# Side-chain swaps in a minibinder against orotate phosphoribosyltransferase

Target, orotate phosphoribosyltransferase from *Wigglesworthia glossinidia*: MDDMKNYKYEFIKYAIKNQALKFGKFKLKSGRISPYFFDMGSFNNGKDLLFLGKIYSYILSKKELCFDMIFGLSYKGISIAISSVIFLKNFYNKNISFCFNRKEHKNYGEKGLIIGKKPSGNIILMDDVITSGSTIYEIEKIIDCKKVNIKGVVIALDREEKGLGDISATKNIENYFNFKVISIITVTDIINFLIKKENILEKKSNLIKSIKSYKKYYGI

Starting design, a 94-residue minibinder: SELENLVLFLLVLAIDIINEDEPELSKEEKAEEVVKMVENVFKSYEEPNERAEEEGADGDDDDAPEFLFPGKPDSEELKDILDELLKEHPDLIK

Predicted structure:
Amino acid sequence: MDDMKNYKYEFIKYAIKNQALKFGKFKLKSGRISPYFFDMGSFNNGKDLLFLGKIYSYILSKKELCFDMIFGLSYKGISIAISSVIFLKNFYNKNISFCFNRKEHKNYGEKGLIIGKKPSGNIILMDDVITSGSTIYEIEKIIDCKKVNIKGVVIALDREEKGLGDISATKNIENYFNFKVISIITVTDIINFLIKKENILEKKSNLIKSIKSYKKYYGI
Amino acid sequence: SELENLVLFLLVLAIDIINEDEPELSKEEKAEEVVKMVENVFKSYEEPNERAEEEGADGDDDDAPEFLFPGKPDSEELKDILDELLKEHPDLIK
């Protein structure tokens, strides 16, 4: 319980240790050269799922959202959703249902196959990151939005980057769906974590400067 | 060099994490863990984890970025850089 009040710090530290959060030089598909990269693929064992479930369930309990189901956006949201419902029951005595979608090839079409409980009631979406948000926009093709109420989406990292029209992908999604995007951490949180380390990091390495410059140039 | 800057960043970051998470280890043991941690980071740069991330459908445009690495230090090189860093800042490892 007390460990969770520093959950941003603990999440960043854990992500660095298991190499989900990497520093260096990364050419993104957008063409941008990022000094960092985040990928939840490294979360792949029981210890990792225990950690994720504790953090995601804590965030959901703190936000006081009213929801009945978690929808794990395929593929990386699936394990996160399952761990979250387990820990919501175990730590908060909330018996939340889950489902997720089977993803089809791009050429095949817009329909996904729902696995788990049929979507109903108040729903929280889960994914690891948002880039363009295309997966989230496609939810209207997967779920009958007249029969459910999507309360928001929980992601691990908000990069706080400009999209089209100087508006972030997260803000565009919030405006389109009229629900909130909730993140465990942001790039600002990563910068603050690195600054809190000894001054030697900032004096000896251009990498923190690169992250700050990247955020200044591409950020919102 | 660009590689040396990255190595220094990773070493300092690893030292700080190991100091906090492994306070019972001796300074020598902490130094060994720091080198091991940084070695694992460089291994992760060479190949994305899990083939499943690269199979078939994608939902996110950034699932597979191109890593632009200046090179890879060997273990002896990492240890030499760490020793030089600790000589200049002997209290970094607690």

All structures and binding outcomes here are computed predictions, not measurements.

The binder's first helix lies across a hydrophobic target patch that includes Ile16, Phe23, Leu194, Leu201 and Leu207, bordered by lysines. Its second helix reaches target Gln19, Lys22 and Phe26. The long loop that follows pairs, backbone to backbone, with target Lys25 and Lys27. The starting design is the first running best.

## Trial 1: M37A

Binder Met37, in the second helix, rests against target Lys17. M37A likely makes the binder neither tighter nor looser than the running best.

Alanine makes no lasting target contact, so the methionine's contribution appears dispensable. The swap is not kept.

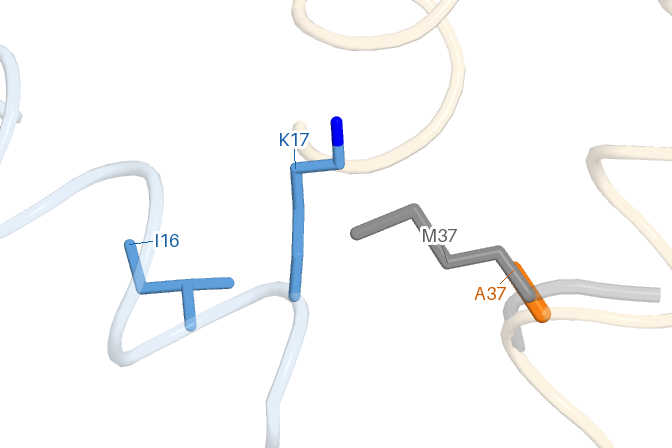
M37A beside target Ile16 and Lys17, with the old side chain gray, the new one orange and target residues blue. Only one of the repeated predictions is pictured each time, with dashes for its possible hydrogen bonds; only those that persist from model to model count as bonds in the text.

## Trial 2: V12T/N40K/L92M

Binder Val12 sits against target Ile200 and Leu201, while binder Asn40 grazes target Gln19 and binder Leu92 grazes target Glu198 and Ile200. Once the swaps are introduced, the predicted interaction persists essentially unaltered.

Threonine retains only Leu201, lysine settles against Gln19, and methionine covers Ile200. Small gains and losses may cancel. The running best stands.

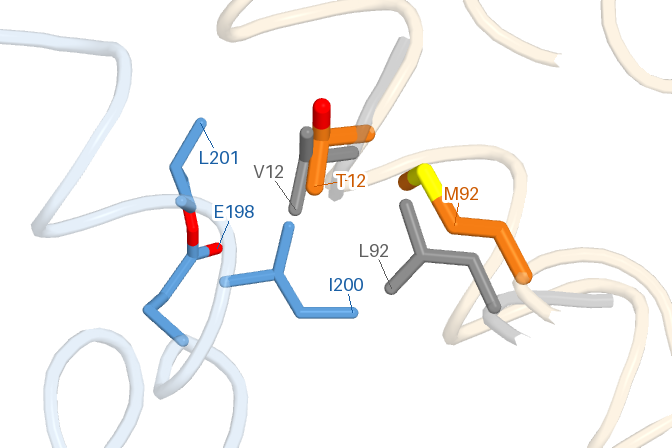
V12T and L92M with target Glu198, Ile200 and Leu201.

## Trial 3: D16E

Binder Asp16, in the first helix, forms a salt bridge with target Lys197. Probably, D16E leaves the binder holding the target about as tightly.

The longer glutamate still touches Lys197 but loses the bridge and approaches the like charge of target Glu198. That bridge seems to matter little. Aspartate stays.

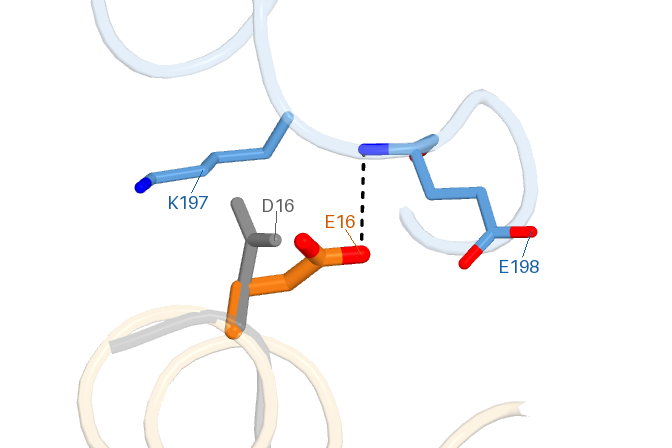
D16E with target Lys197 and Glu198.

## Trial 4: F9M/Y45W/L68T

Binder Phe9 nestles among target Phe23, Leu194, Leu201, Ser205 and Leu207. Binder Tyr45 lies against target Lys22 and Phe26 and hydrogen-bonds to the Phe23 backbone. Binder Leu68 pairs with the backbone of target Lys25 and touches Lys27 and Ile33. Against the target, this variant is predicted to perform far worse than the running best.

Methionine retains only Leu207, tryptophan loses the hydrogen bond, threonine loses the backbone pairing, and the binder shifts position. Any of these could contribute, and the swaps are dropped.

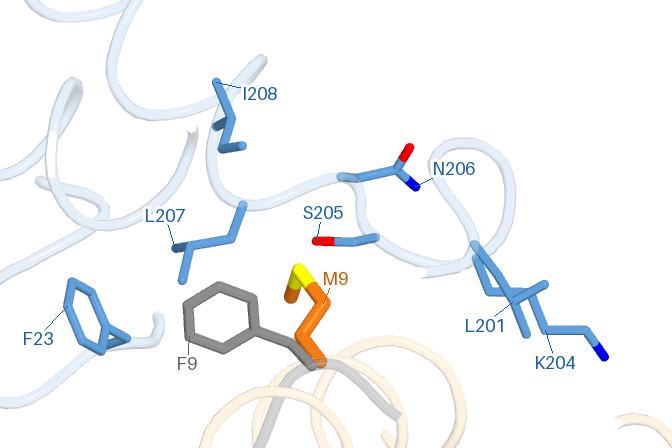
F9M amid target residues including Phe23, Leu201, Ser205 and Leu207.

## Trial 5: I17Y/S44Q/F67W

Binder Ile17 fits against target Lys13, Ile16 and Lys17; binder Ser44 and Phe67 touch target Gln19 and Phe26, respectively. For this variant, the computed affinity declines steeply.

Tyrosine hydrogen-bonds to Lys17 but leaves Ile16, glutamine stays on Gln19, and tryptophan adds target Gly24. The binder moves, and its Leu13 loses target Phe23. The larger side chains may disturb a close fit, though none is tested alone. None is kept.

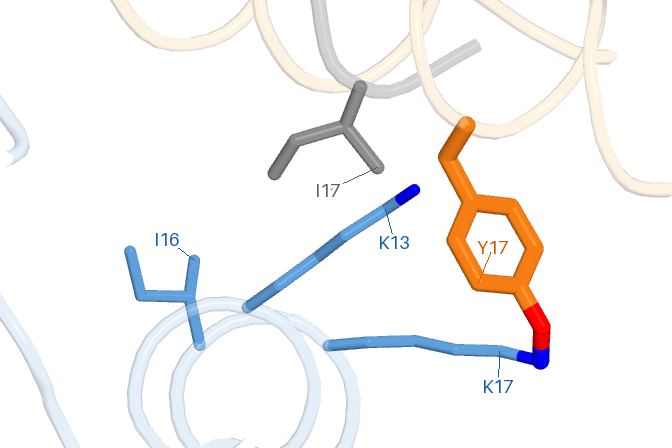
I17Y with target Lys13, Ile16 and Lys17.

## Trial 6: F69I

Binder Phe69, in the long loop, has no persistent target contact. Variant F69I, modelled against the target: a gain in affinity.

Isoleucine lies against target Gly24 and Lys25, and new hydrogen bonds link the binder's backbone to target Ser205 and Lys22. A compact, branched side chain may fit beside the paired backbones more readily than a ring. This variant becomes the running best.

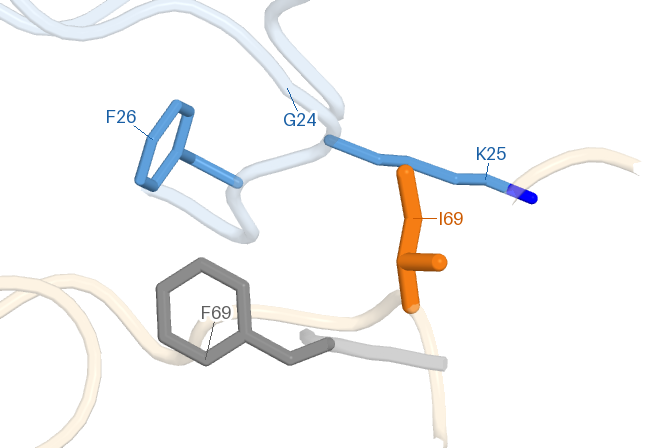
F69I with target Gly24, Lys25 and Phe26.

## Trial 7: E20Q/S44Q/E50I

Binder Glu20 hydrogen-bonds to target Tyr9 and forms a salt bridge with Lys13. Binder Ser44 meets target Gln19 and Lys22, while binder Glu50 has no stable contact. Together the swaps likely make a looser binder than the running best.

Binder Gln20 hydrogen-bonds to both former partners but lacks the charge, Gln44 loses the backbone bond to target Lys22, and the isoleucine finds no partner. Removing acids near a lysine-rich surface is a plausible cost, though S44Q may share the blame. The swaps are dropped.

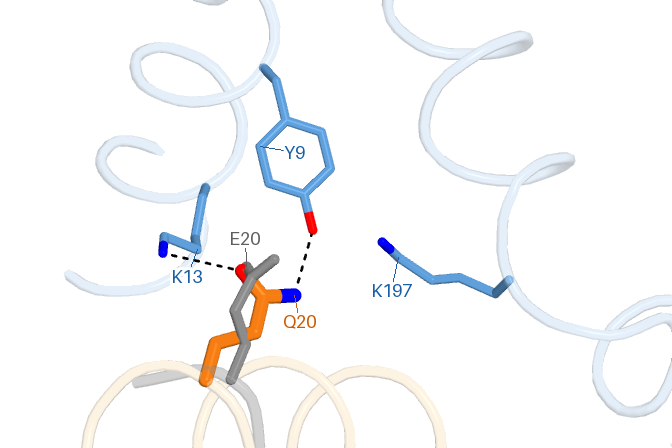
E20Q with target Tyr9, Lys13 and Lys197.

## Trial 8: L8W/P48I/E66T

Binder Leu8 only brushes target Lys204, binder Pro48 makes no lasting contact, and binder Glu66 pairs with the backbone of target Lys27. Once these swaps are introduced, the predicted interaction strengthens.

Tryptophan lies along target Lys203 and Lys204 and hydrogen-bonds to the Ile200 backbone. Isoleucine reaches target Lys22 and Phe26, and threonine preserves the backbone pairing. Added nonpolar contact may help, as may removing a proline from the second helix, but the credit cannot be divided. All three join F69I in the running best.

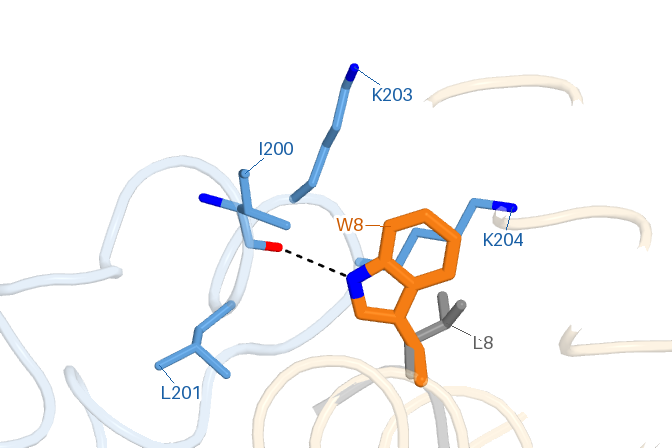
L8W with target Ile200, Leu201, Lys203 and Lys204.

## Trial 9: Y45S/L68H/L92Q

Binder Tyr45 engages target Lys22, Phe23 and Phe26; binder Leu68 spans target Lys25, Lys27 and Ile33; binder Leu92 now rests on target Ile200. Probably, these swaps leave the binder holding the target less tightly.

Serine merely grazes Lys22, histidine keeps the backbone pairing but loses Ile33, and glutamine hardly reaches Ile200. Losing the tyrosine's ring and hydrogen bond is a likely cause, though not an isolated one. The running best stands.

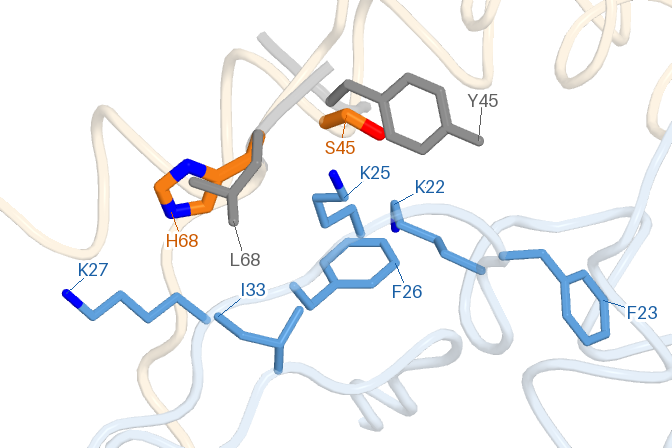
L68H and Y45S with target Lys22, Phe23, Lys25, Phe26, Lys27 and Ile33.

## Trial 10: S44G/D60W/L68E

Binder Ser44 touches target Gln19, binder Asp60 has no stable partner, and binder Leu68 covers target Lys25, Lys27 and Ile33. In the prediction, this variant performs on par with the running best.

Glycine makes only glancing contact, and tryptophan none that lasts. Glutamate loses Ile33 but keeps both lysines and the backbone pairing, suggesting that the pairing matters more here than leucine itself. The swaps are not carried forward.

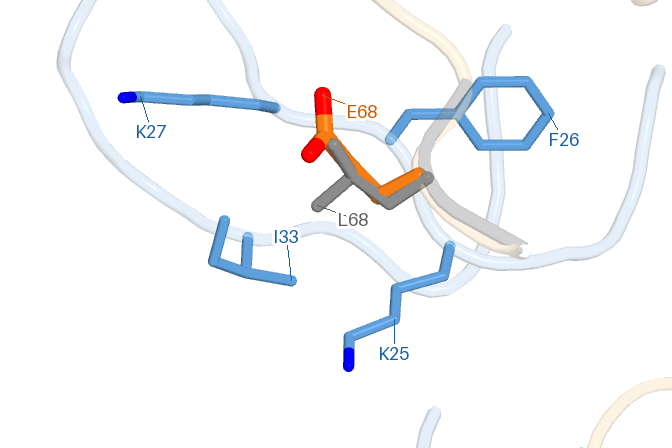
L68E with target Lys25, Phe26, Lys27 and Ile33.

## Trial 11: F9K/D61W/D62N

Binder Phe9 occupies the hydrophobic patch. In the binder's loop, the Asp61 backbone bonds to target Lys29, and Asp62 skims target Lys29 and Thr131. For this variant, the predicted affinity declines.

Lysine contacts target Ser205, Asn206 and Leu207 but abandons Phe23, Leu194 and Leu201. The new tryptophan loses the Lys29 bond, and asparagine settles on Thr131. A charged side chain probably suits the patch poorly, although the loop swaps may contribute. None is kept.

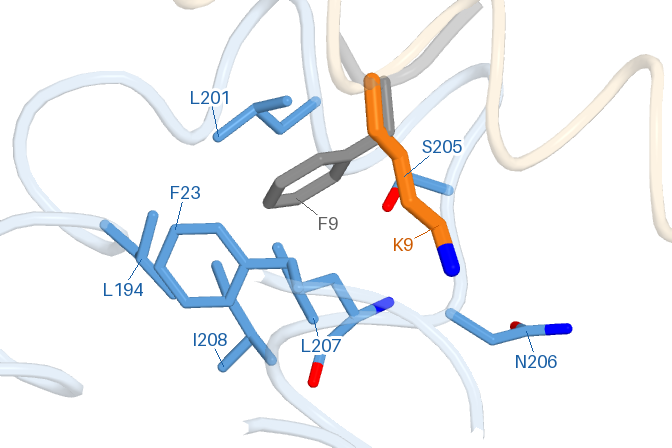
F9K amid target residues including Phe23, Leu194, Leu201 and Leu207.

## Trial 12: D16S

Binder Asp16 still pairs its charge with target Lys197. Variant D16S, modelled against the target: no appreciable change in affinity.

Serine hydrogen-bonds to the Lys197 backbone and touches target Glu198, while binder Trp8 trades its hydrogen bond for more packing. As with D16E, the salt bridge looks optional. The running best stands.

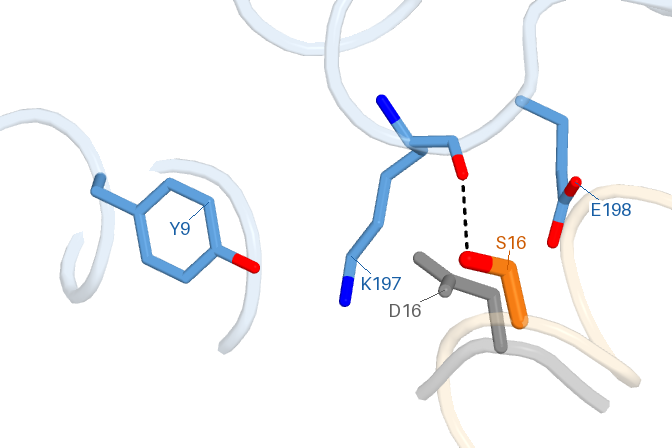
D16S with target Tyr9, Lys197 and Glu198.

## Trial 13: V41T

Binder Val41, in the second helix, lightly touches target Gln19. V41T likely makes the binder neither tighter nor looser.

Threonine adds a hydrogen bond to Gln19, which may do little more than replace bonds to water. Valine stays.

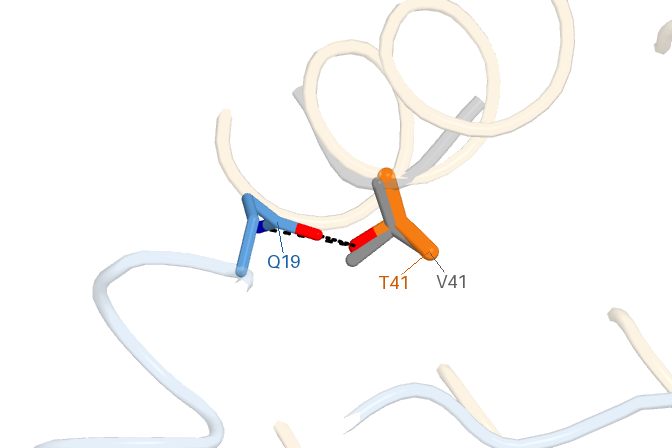
V41T with target Gln19.

## Trial 14: L6M/P65R/F67N

Binder Leu6 touches target Gly24. In the binder's loop, Pro65 lies against target Leu28 and Phe37, and binder Phe67 against target Phe26. Once the swaps are introduced, the modelled interaction weakens.

Methionine moves to target Phe23, arginine keeps Leu28 but loses Phe37, and asparagine remains on Phe26. Polar replacements probably cover these nonpolar residues less well, though L6M cannot be excluded. The swaps are dropped.

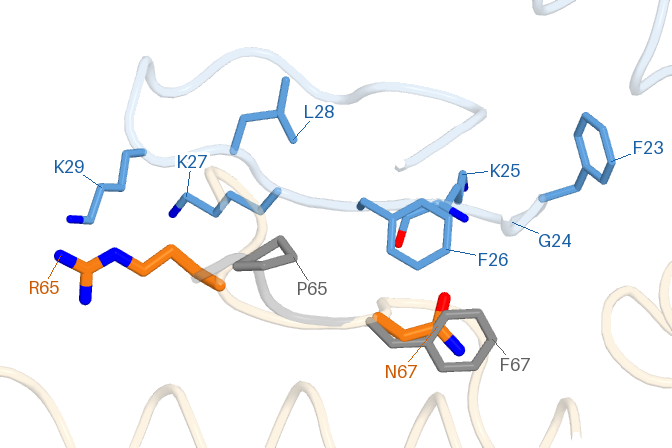
P65R and F67N along the target stretch from Phe23 to Lys29.

## Trial 15: A64V

Binder Ala64, in the long loop, just reaches target Lys29. Probably, A64V leaves the binder bound about as tightly.

Valine also makes only marginal contact, so its extra bulk seems to find little use. Alanine stays.

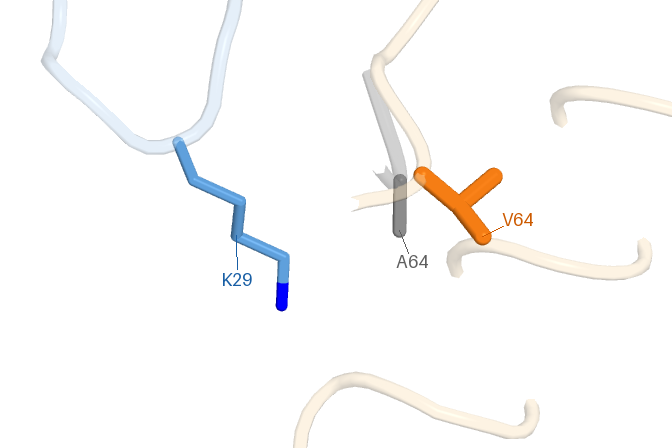
A64V with target Lys29.

## Trial 16: Y45R/R51Y/L92A

Binder Tyr45 holds target Lys22, Phe23 and Phe26; binder Arg51 forms a salt bridge with target Asp39; binder Leu92 covers target Ile200. This variant is predicted to perform much worse than the running best.

Neither the new arginine nor the new tyrosine keeps a stable contact, and alanine scarcely meets Ile200. Nearby target lysines may repel arginine at binder position 45, but the simultaneous losses prevent assigning a single cause. None is kept.

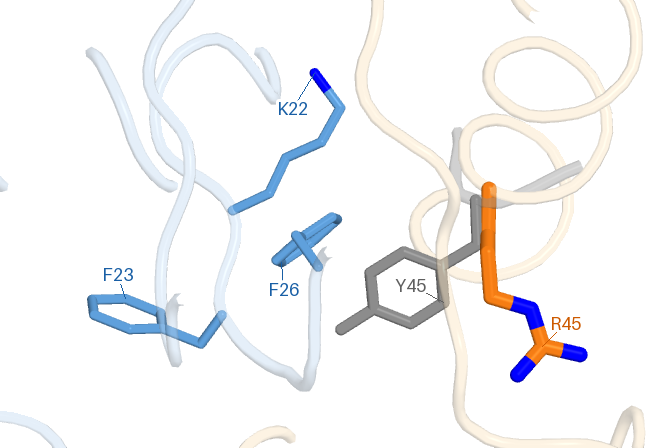
Y45R with target Lys22, Phe23 and Phe26.

## Trial 17: K36E

Binder Lys36, in the second helix, has no lasting target contact. For K36E, the predicted affinity holds roughly steady.

Glutamate also finds no partner, so the charge reversal is probably too distant to matter. Lysine stays.

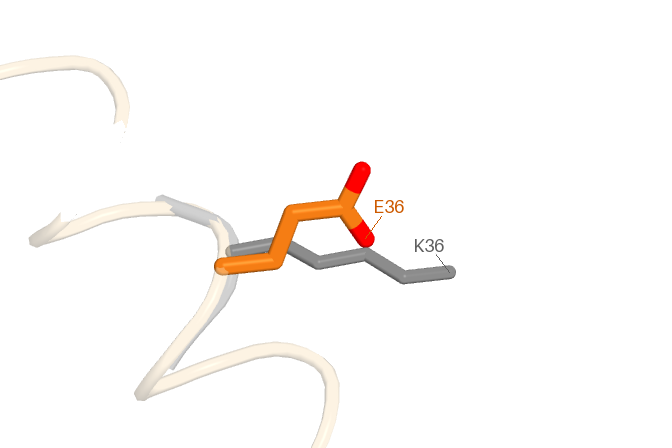
K36E, with no target residue near enough to draw.

## The resulting design

The overall best carries L8W/P48I/E66T/F69I. It is predicted to bind better than the start, with a confidently modelled interface.

Its sequence: SELENLVWFLLVLAIDIINEDEPELSKEEKAEEVVKMVENVFKSYEEINERAEEEGADGDDDDAPTFLIPGKPDSEELKDILDELLKEHPDLIK

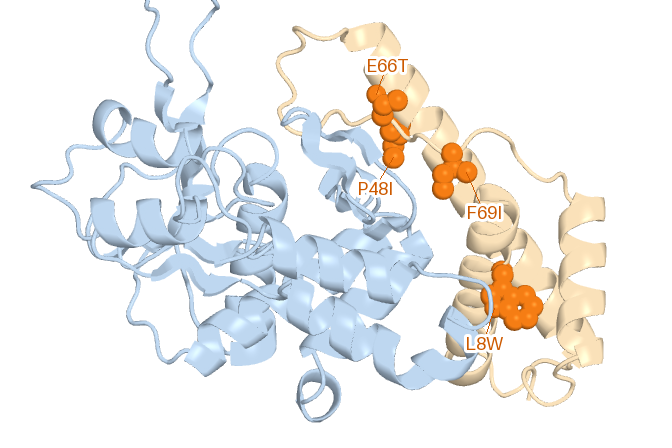
The whole complex, with the target pale blue, the binder pale orange and side chains that differ from the start as orange spheres.

## What this target wants from a binder

The predictions favor Phe at binder position 9, on the hydrophobic patch, and Tyr at 45, against target Lys22 and Phe26 and bonded to the Phe23 backbone. Every variant replacing either fares worse, always alongside other swaps. Similarly grouped evidence supports keeping binder Ile17, Pro65 and Phe67 for packing, and Glu20 opposite target Lys13.

They also favor a loop that pairs with the backbone of target Lys25 and Lys27, followed by isoleucine at binder position 69, the only gain traced to a single swap. Binder Trp8 and Ile48 extend the packing and are favored as a set with Thr66.

The changes to avoid, by these predictions, are charged or small polar residues at the aromatic anchors, several enlargements at once within the interface, and loss of backbone pairing. Binder positions 16, 36, 37, 41 and 64 tolerate the swaps tried, with no expected gain in affinity.